# Side-chain swaps in an antibody Fv against a Vibrio helix-turn-helix transcriptional regulator

Target sequence: MLYTLDELVEVLSLSRATINRLRSEGSFPLAFYPTASKALRWKAKDIDDWIANLPCEEKQETGEVAYEPFDY

Starting Fv: VH: EVQLLQSGAELVRPGALVKLSCKASGFTFTRHEMHWVKQRPEQGLEWFGWILSLVGITIYDPKFQGKASITADTSSNTAYLQLSSLTSEDTAVYYCAGFDSTTDSILYWGQGTSVTVSS VL: DVLMTQTPLSLPVSLGDQASISCRSSQSLVHDDGDTYLEWYLQKPGQSPKLLIYKVSNRFSGVPDRFSGSGSGTDFTLKISRVEAEDLGVYYCFQTGFATPTFGGGTKLEIK

The predicted pose of the binder on its target:
């Protein structure tokens, strides 16, 4: 599955300017031209991988799972 | 109606640390990005960072790396700016500013917090 | 970083005059999505900045039609057809389409 920029705006709930800032910073999946046209596309797999690698903030706060200390 | 209410003025010594707050009403930090802008006395506006809590991303102007720390508490709808190792160059008004996706621009501005660093 | 250069730094006018403010970027602001994220703000004395123009030429809601934005690529202009007292203050151009958003240095519109 391929996404357009407008589809990414909807799927990610990010504005076009925000996505372009992330692209410029280098922290967003690379786009490509699937044809000779200049229509940019993103592979859904690359977007899914990017989402999966977003910071999981406050693991100790949100998923408070008691690590059983074995040797302390 | 969107309002950004910033914490009160700060008078601090060089080398100190200060934490400023920006409480939003009328929008939710998890859905909107918050920017921070510095204005030194009689100087122009200088952008230095933004946070987008929805995806856990914070980005800084490289020259503010290590100086500024931008965070948000979504439960209280409040963004924070921490400034460390303060010098006279940090004396400024600090604005929080909310991004609007309809205009793709910064639209909502807090009233600014004055920070004065003096010996 | 994209450098934004505004001219003039100070623009003395009489009320009713036309005013023209220039903003030049060190690189093209046109993105491969076809949009240009160039904005204009007014900061009146003692106030926070306020959005006037977004995406080069779009007036924000409630902004008088005497304000107009134009330009492309690296060169942008804000025009005020008939300056009123409420228009006095410092004008900033701003780009938000690249990794580090940047302001221009500002143009002070003042009564001569």

The site on this Vibrio regulator centered on a helix running from Arg16 to Glu25 and the loop before it. In the starting model, the Fv's heavy chain (HC) met target Leu14, Ser15, Thr18 and Leu22, its light chain (LC) met target Arg16, Asn20, Arg23 and Ser24, and both reached target Arg21.

Every structure and binding outcome here was computed, and none was measured. Residues are numbered sequentially along each chain, and those without HC or LC belong to the target. Each variant was made from and compared with the reference, the best design up to that point.

## HC Gly56 to Asp and LC Gly97 to Ala

With these swaps, predicted affinity stayed about where it was, and neither was kept. HC Asp56 rested against target Pro55, while LC Ala97 made no lasting contact. The pose shifted, trading contacts around HC Trp50 without evident benefit.

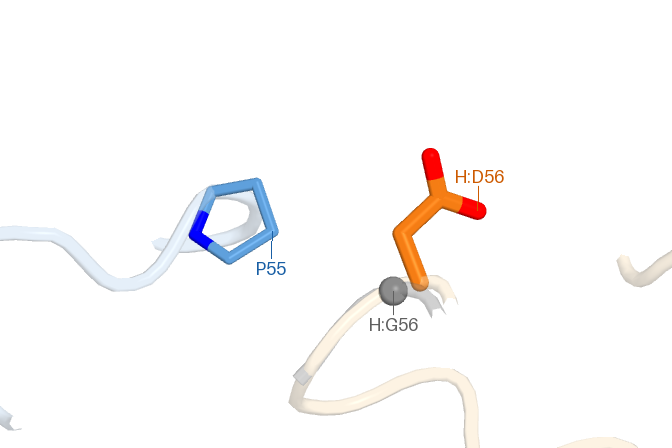
HC Gly56 to Asp near target Pro55, with the old binder laid onto the new pose (old side chain gray, new orange, target residues blue). These views use one predicted model apiece and draw its polar contacts as dashes; the text follows the consensus of the predictions, so the two can differ.

## LC Thr96 to Ser

Judged against the reference, this swap conferred essentially no change in predicted binding and was not retained. Both residues in CDR-L3 hydrogen-bonded to target Arg21 through their backbone, so the threonine methyl seemed dispensable.

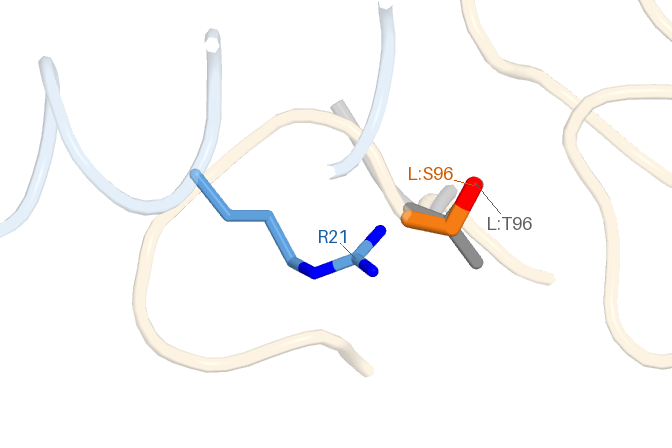
LC Thr96 to Ser, with target Arg21.

## HC Gly56 to Ile

This variant looked neither better nor worse in the prediction, and the reference stood. The CDR-H2 isoleucine reached target Pro55, Glu57 and Tyr67, but losses elsewhere at Arg16 and Glu25 may have offset that gain.

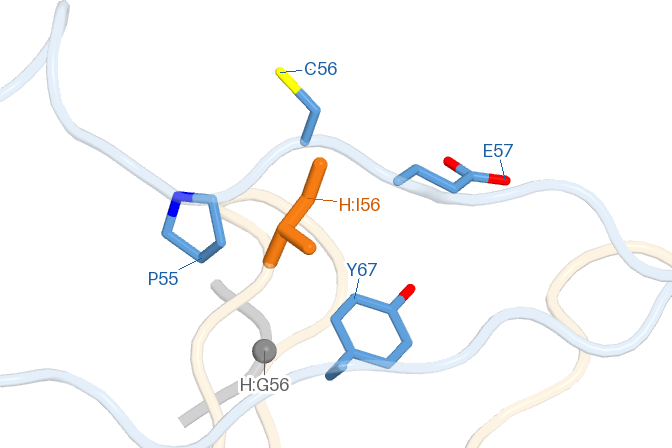
HC Gly56 to Ile, with target Pro55, Glu57 and Tyr67.

## HC Glu33 to Gln

Within the binder, this swap decreased predicted affinity and was discarded. The CDR-H1 glutamate had hydrogen-bonded to target Thr18 and formed a salt bridge with Arg21. Glutamine is similar in size but neutral, which suggested that the charge mattered, although the variant could not be placed reliably.

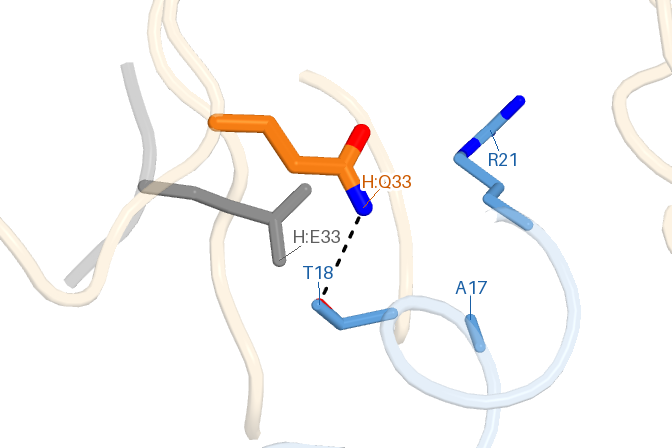
HC Glu33 to Gln, with target Thr18 and Arg21.

## HC Leu52 to Met and LC Pro101 to Arg

Against the reference, this pair was predicted to give a poorer binder and was dropped. HC Leu52 had lain against target Leu14, and LC Pro101 against Arg21. Crowding or charge repulsion near Arg21 was plausible, but the new pose was too uncertain to show either.

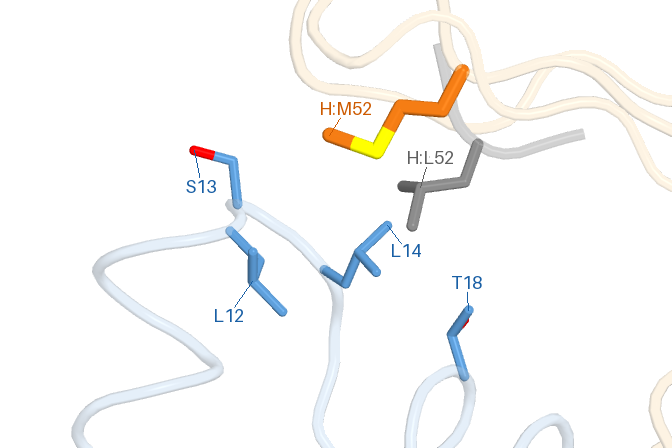
HC Leu52 to Met, with target Leu12, Ser13, Leu14 and Thr18.

## HC Phe99 to Leu and LC Asp33 to Thr

With these swaps, predicted affinity rose sharply, and the variant became the reference. In CDR-H3, HC Leu99 only grazed target Arg21, where phenylalanine had packed. In CDR-L1, LC Thr33 gave up a salt bridge to Arg16 but still met Leu5 and hydrogen-bonded to Asn20.

Nearby, LC Asp35 gained a hydrogen bond to target Asn20, LC Tyr37 gained one to the Ala17 backbone, and HC Trp50 met Arg21. The helix may have seated better, but neither swap could be credited alone.

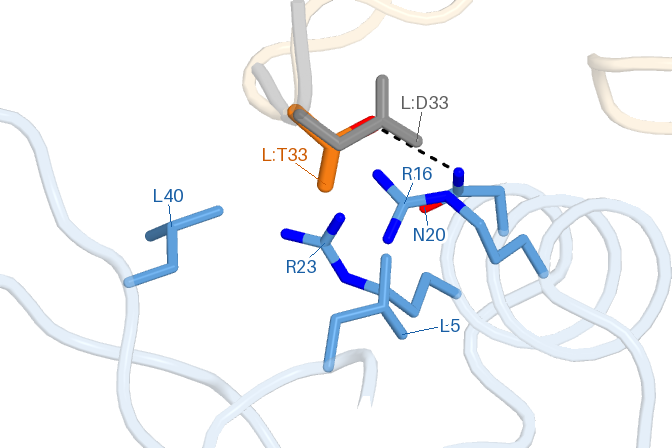
LC Asp33 to Thr, with target Leu5, Arg16 and Asn20.

## HC Glu33 to Met and HC Leu54 to Val

Judged against the reference, these swaps conferred diminished predicted binding and were set aside. HC Met33 touched target Thr18 and Arg21 but replaced neither the hydrogen bond nor the salt bridge, again pointing to a need for the acid. HC Val54 also exchanged target Ser13 and Leu14 for Phe70.

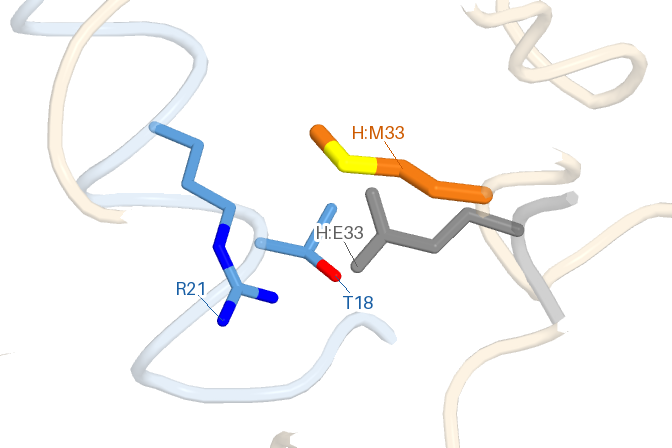
HC Glu33 to Met, with target Thr18 and Arg21.

## HC Asp104 to Ile and LC Ala99 to Tyr

This variant looked like a much worse binder in the prediction and was not pursued. Nonpolar HC Ile104 could not keep the aspartate's hydrogen bond to target Ser15. LC Tyr99 retained its backbone bond to Ser24 and added contact with Glu25, while LC Asp35 lost its bond to Asn20.

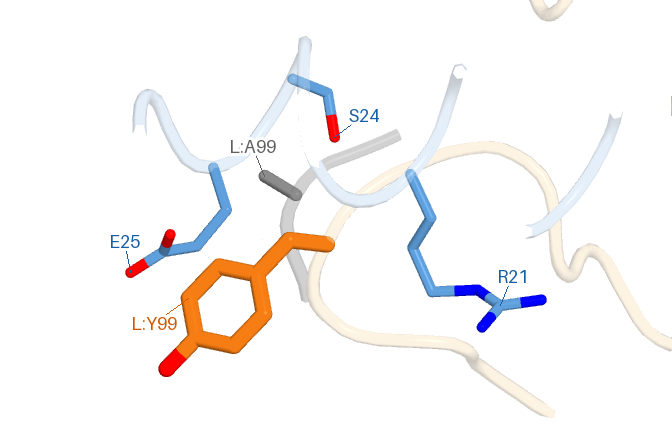
LC Ala99 to Tyr, with target Arg21, Ser24 and Glu25.

## LC His31 to Arg

Within the binder, this swap increased predicted affinity and was carried into the reference. Histidine had simply rested against target Asn20, whereas the longer arginine also hydrogen-bonded to its backbone. In a shifted pose, HC Arg31 gained a bond to the target Leu12 backbone. These additions apparently outweighed placing a positive charge near target Arg23.

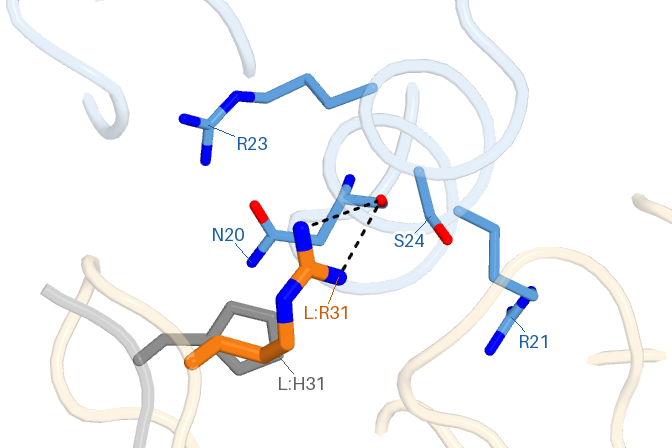
LC His31 to Arg, with target Asn20 and Arg23.

## HC Ser53 to Ala and HC Asp104 to Ile

Against the reference, this pair was predicted to give a far poorer binder and was rejected. HC position 53 had little contact either way. HC Ile104 lost hydrogen bonds to target Ser15 and the Ala17 backbone, and the bond from LC Asp35 to Asn20 disappeared again. The aspartate was the likelier loss, since a carboxylate suits the exposed backbone amides at the start of a helix.

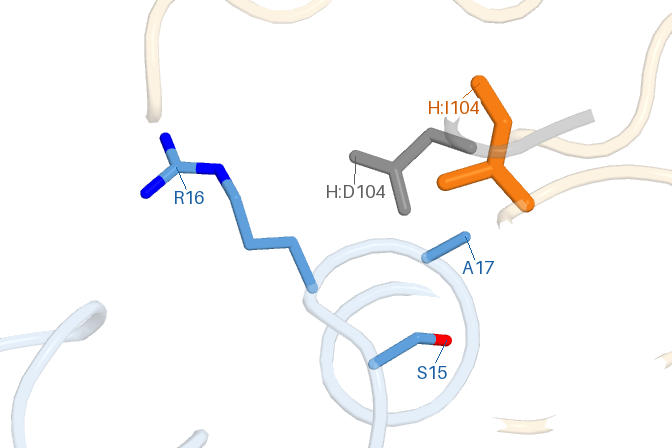
HC Asp104 to Ile, with target Ser15, Arg16 and Ala17.

## LC Ala99 to Gln and LC Pro101 to Tyr

With these swaps, predicted affinity fell steeply, and the reference was kept. LC Gln99 lost alanine's backbone bond to target Ser24 and its close fit against Ser24 and Glu25. LC Tyr101 pressed against Arg21, which proline had only brushed. The added bulk may have displaced CDR-L3.

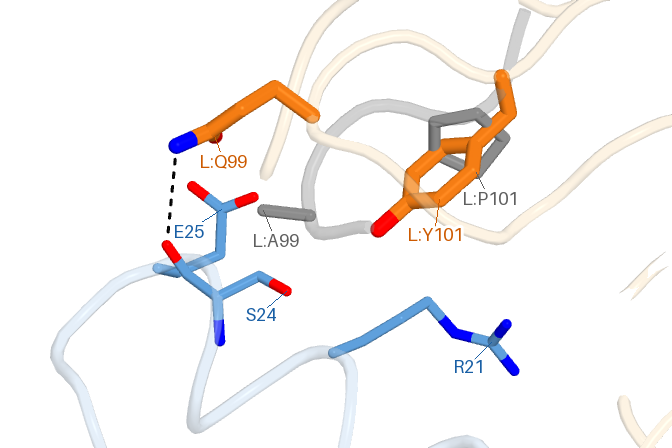
LC Ala99 to Gln and LC Pro101 to Tyr, with target Arg21, Ser24 and Glu25.

## HC Arg31 to Gln and LC Gly97 to Leu

Judged against the reference, this pair conferred weaker predicted binding and was left behind. The shorter HC Gln31 kept contact with target Ser13 but lost Phe70 and the bond to the Leu12 backbone. LC Leu97 added little, and LC hydrogen bonds to target Asn20 and Ala17 disappeared, probably contributing to the decline.

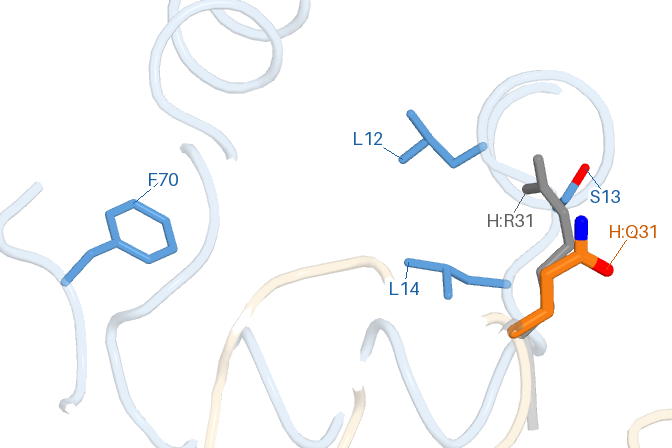
HC Arg31 to Gln, with target Leu12, Ser13 and Phe70.

## HC Trp50 to Phe and HC Ile59 to Leu

This variant looked like a far worse binder when modelled and was discarded. HC Phe50 met target Leu14 and Thr18 instead of Arg21, and HC Leu59 left Glu25. As the pose moved, HC Glu33 lost its salt bridge to Arg21, suggesting that these conservative swaps had disturbed the pocket around that arginine.

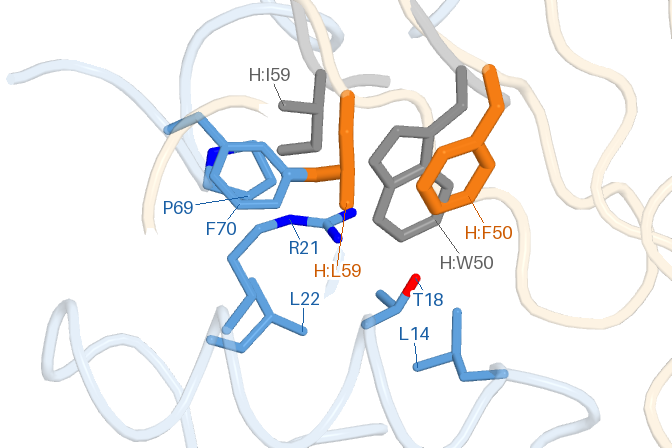
HC Trp50 to Phe and HC Ile59 to Leu near target Leu14, Thr18, Arg21 and Leu22, with the old binder laid onto the new pose.

## HC Leu99 to Lys and LC Ala99 to Trp

Within the binder, these swaps greatly decreased predicted affinity and were not adopted. HC Leu99 had sat near target Arg21, and LC Ala99 against Ser24 and Glu25. Repulsion from lysine or crowding by tryptophan could have been responsible, but no trustworthy pose emerged.

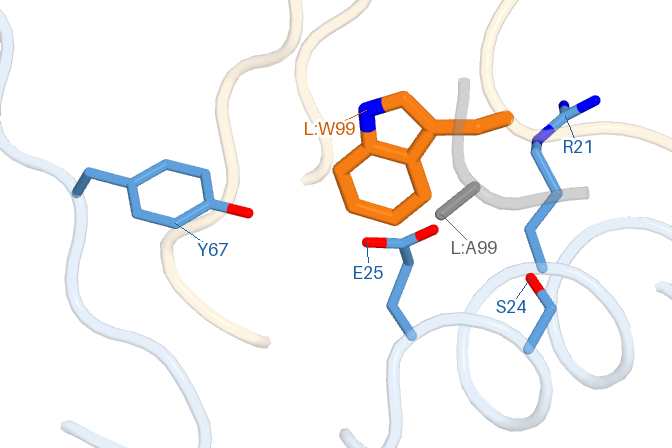
LC Ala99 to Trp, with target Arg21, Ser24 and Glu25.

## LC Gly97 to Asn and LC Pro101 to Ala

Against the reference, this pair was predicted to give a better binder, and both swaps were carried forward. Their own contacts did not explain it: LC Asn97 only skimmed target Ser24, and LC Ala101 made no stable contact. The pose shifted, with HC Asp104 trading its bond to Ser15 for one to the Arg16 backbone and LC Arg31 bonding to Ser24, so the benefit may have been indirect.

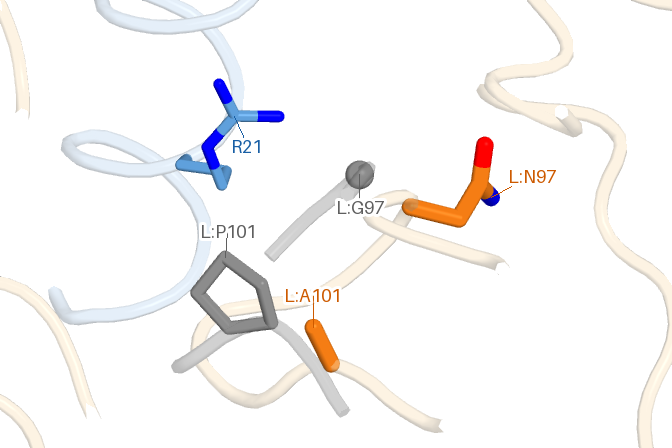
LC Gly97 to Asn and LC Pro101 to Ala, with target Arg21.

## HC Ile57 to Leu and HC Thr58 to Val

With these swaps, predicted affinity held roughly level, and the reference remained. HC Leu57 kept contact with target Glu25 but lost Leu22 as the pose shifted. HC position 58 stayed out of the interface.

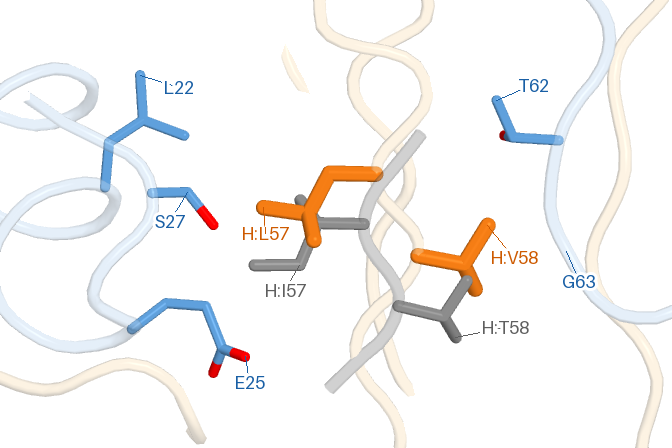
HC Ile57 to Leu and HC Thr58 to Val, with target Leu22 and Glu25.

## HC Thr102 to Lys and LC Phe98 to Tyr

Judged against the reference, these swaps conferred no clear change in predicted binding and were not kept. HC position 102 never engaged the target steadily, and either ring at LC position 98 made only glancing contact with target Arg21 and Ser24.

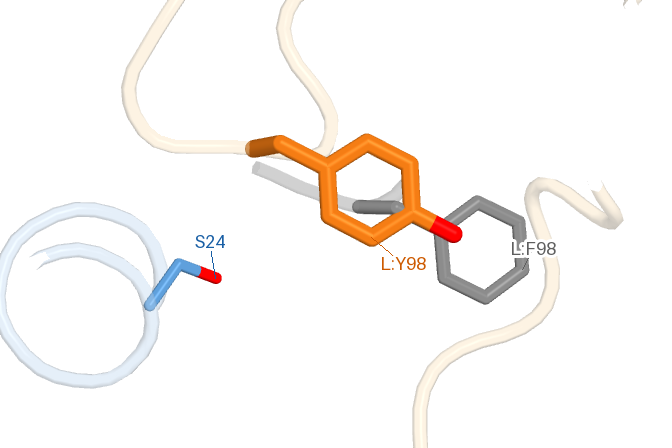
LC Phe98 to Tyr, with target Ser24.

## The resulting design and the target's preferences

The best design combined HC Phe99 to Leu with LC His31 to Arg, Asp33 to Thr, Gly97 to Asn and Pro101 to Ala. It was predicted to bind far better than the starting Fv, through a confidently modelled interface.

Final Fv: VH: EVQLLQSGAELVRPGALVKLSCKASGFTFTRHEMHWVKQRPEQGLEWFGWILSLVGITIYDPKFQGKASITADTSSNTAYLQLSSLTSEDTAVYYCAGLDSTTDSILYWGQGTSVTVSS VL: DVLMTQTPLSLPVSLGDQASISCRSSQSLVRDTGDTYLEWYLQKPGQSPKLLIYKVSNRFSGVPDRFSGSGSGTDFTLKISRVEAEDLGVYYCFQTNFATATFGGGTKLEIK

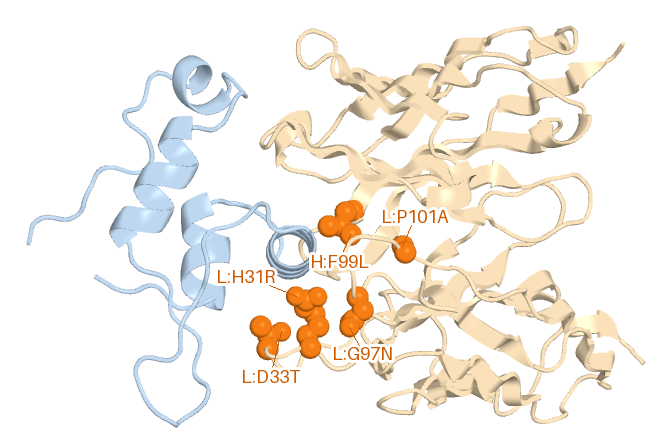
The final complex, with the target pale blue, the binder pale orange and side chains that differ from the start as orange spheres.

The predictions favored an acid at HC Glu33 facing target Thr18 and Arg21, with the broad ring of HC Trp50 alongside, and another acid at HC Asp104 against the start of the helix. In CDR-L1, they favored hydrogen-bonding side chains around target Asn20 (LC Arg31, Thr33, Asp35 and Tyr37), with LC Asp32 and Asp35 pairing with target Arg23 and Arg16. HC Arg31 reached the target Leu12 backbone, and aliphatic CDR-H2 residues covered target Leu14 and Leu22.

The predictions disfavored removing either of those HC acids, enlarging LC Ala99, or placing large side chains at LC position 101. Only the HC Glu33 penalty was isolated, so the others remained inferences from paired swaps. Extra contact at the periphery, as at HC position 56, brought no predicted gain.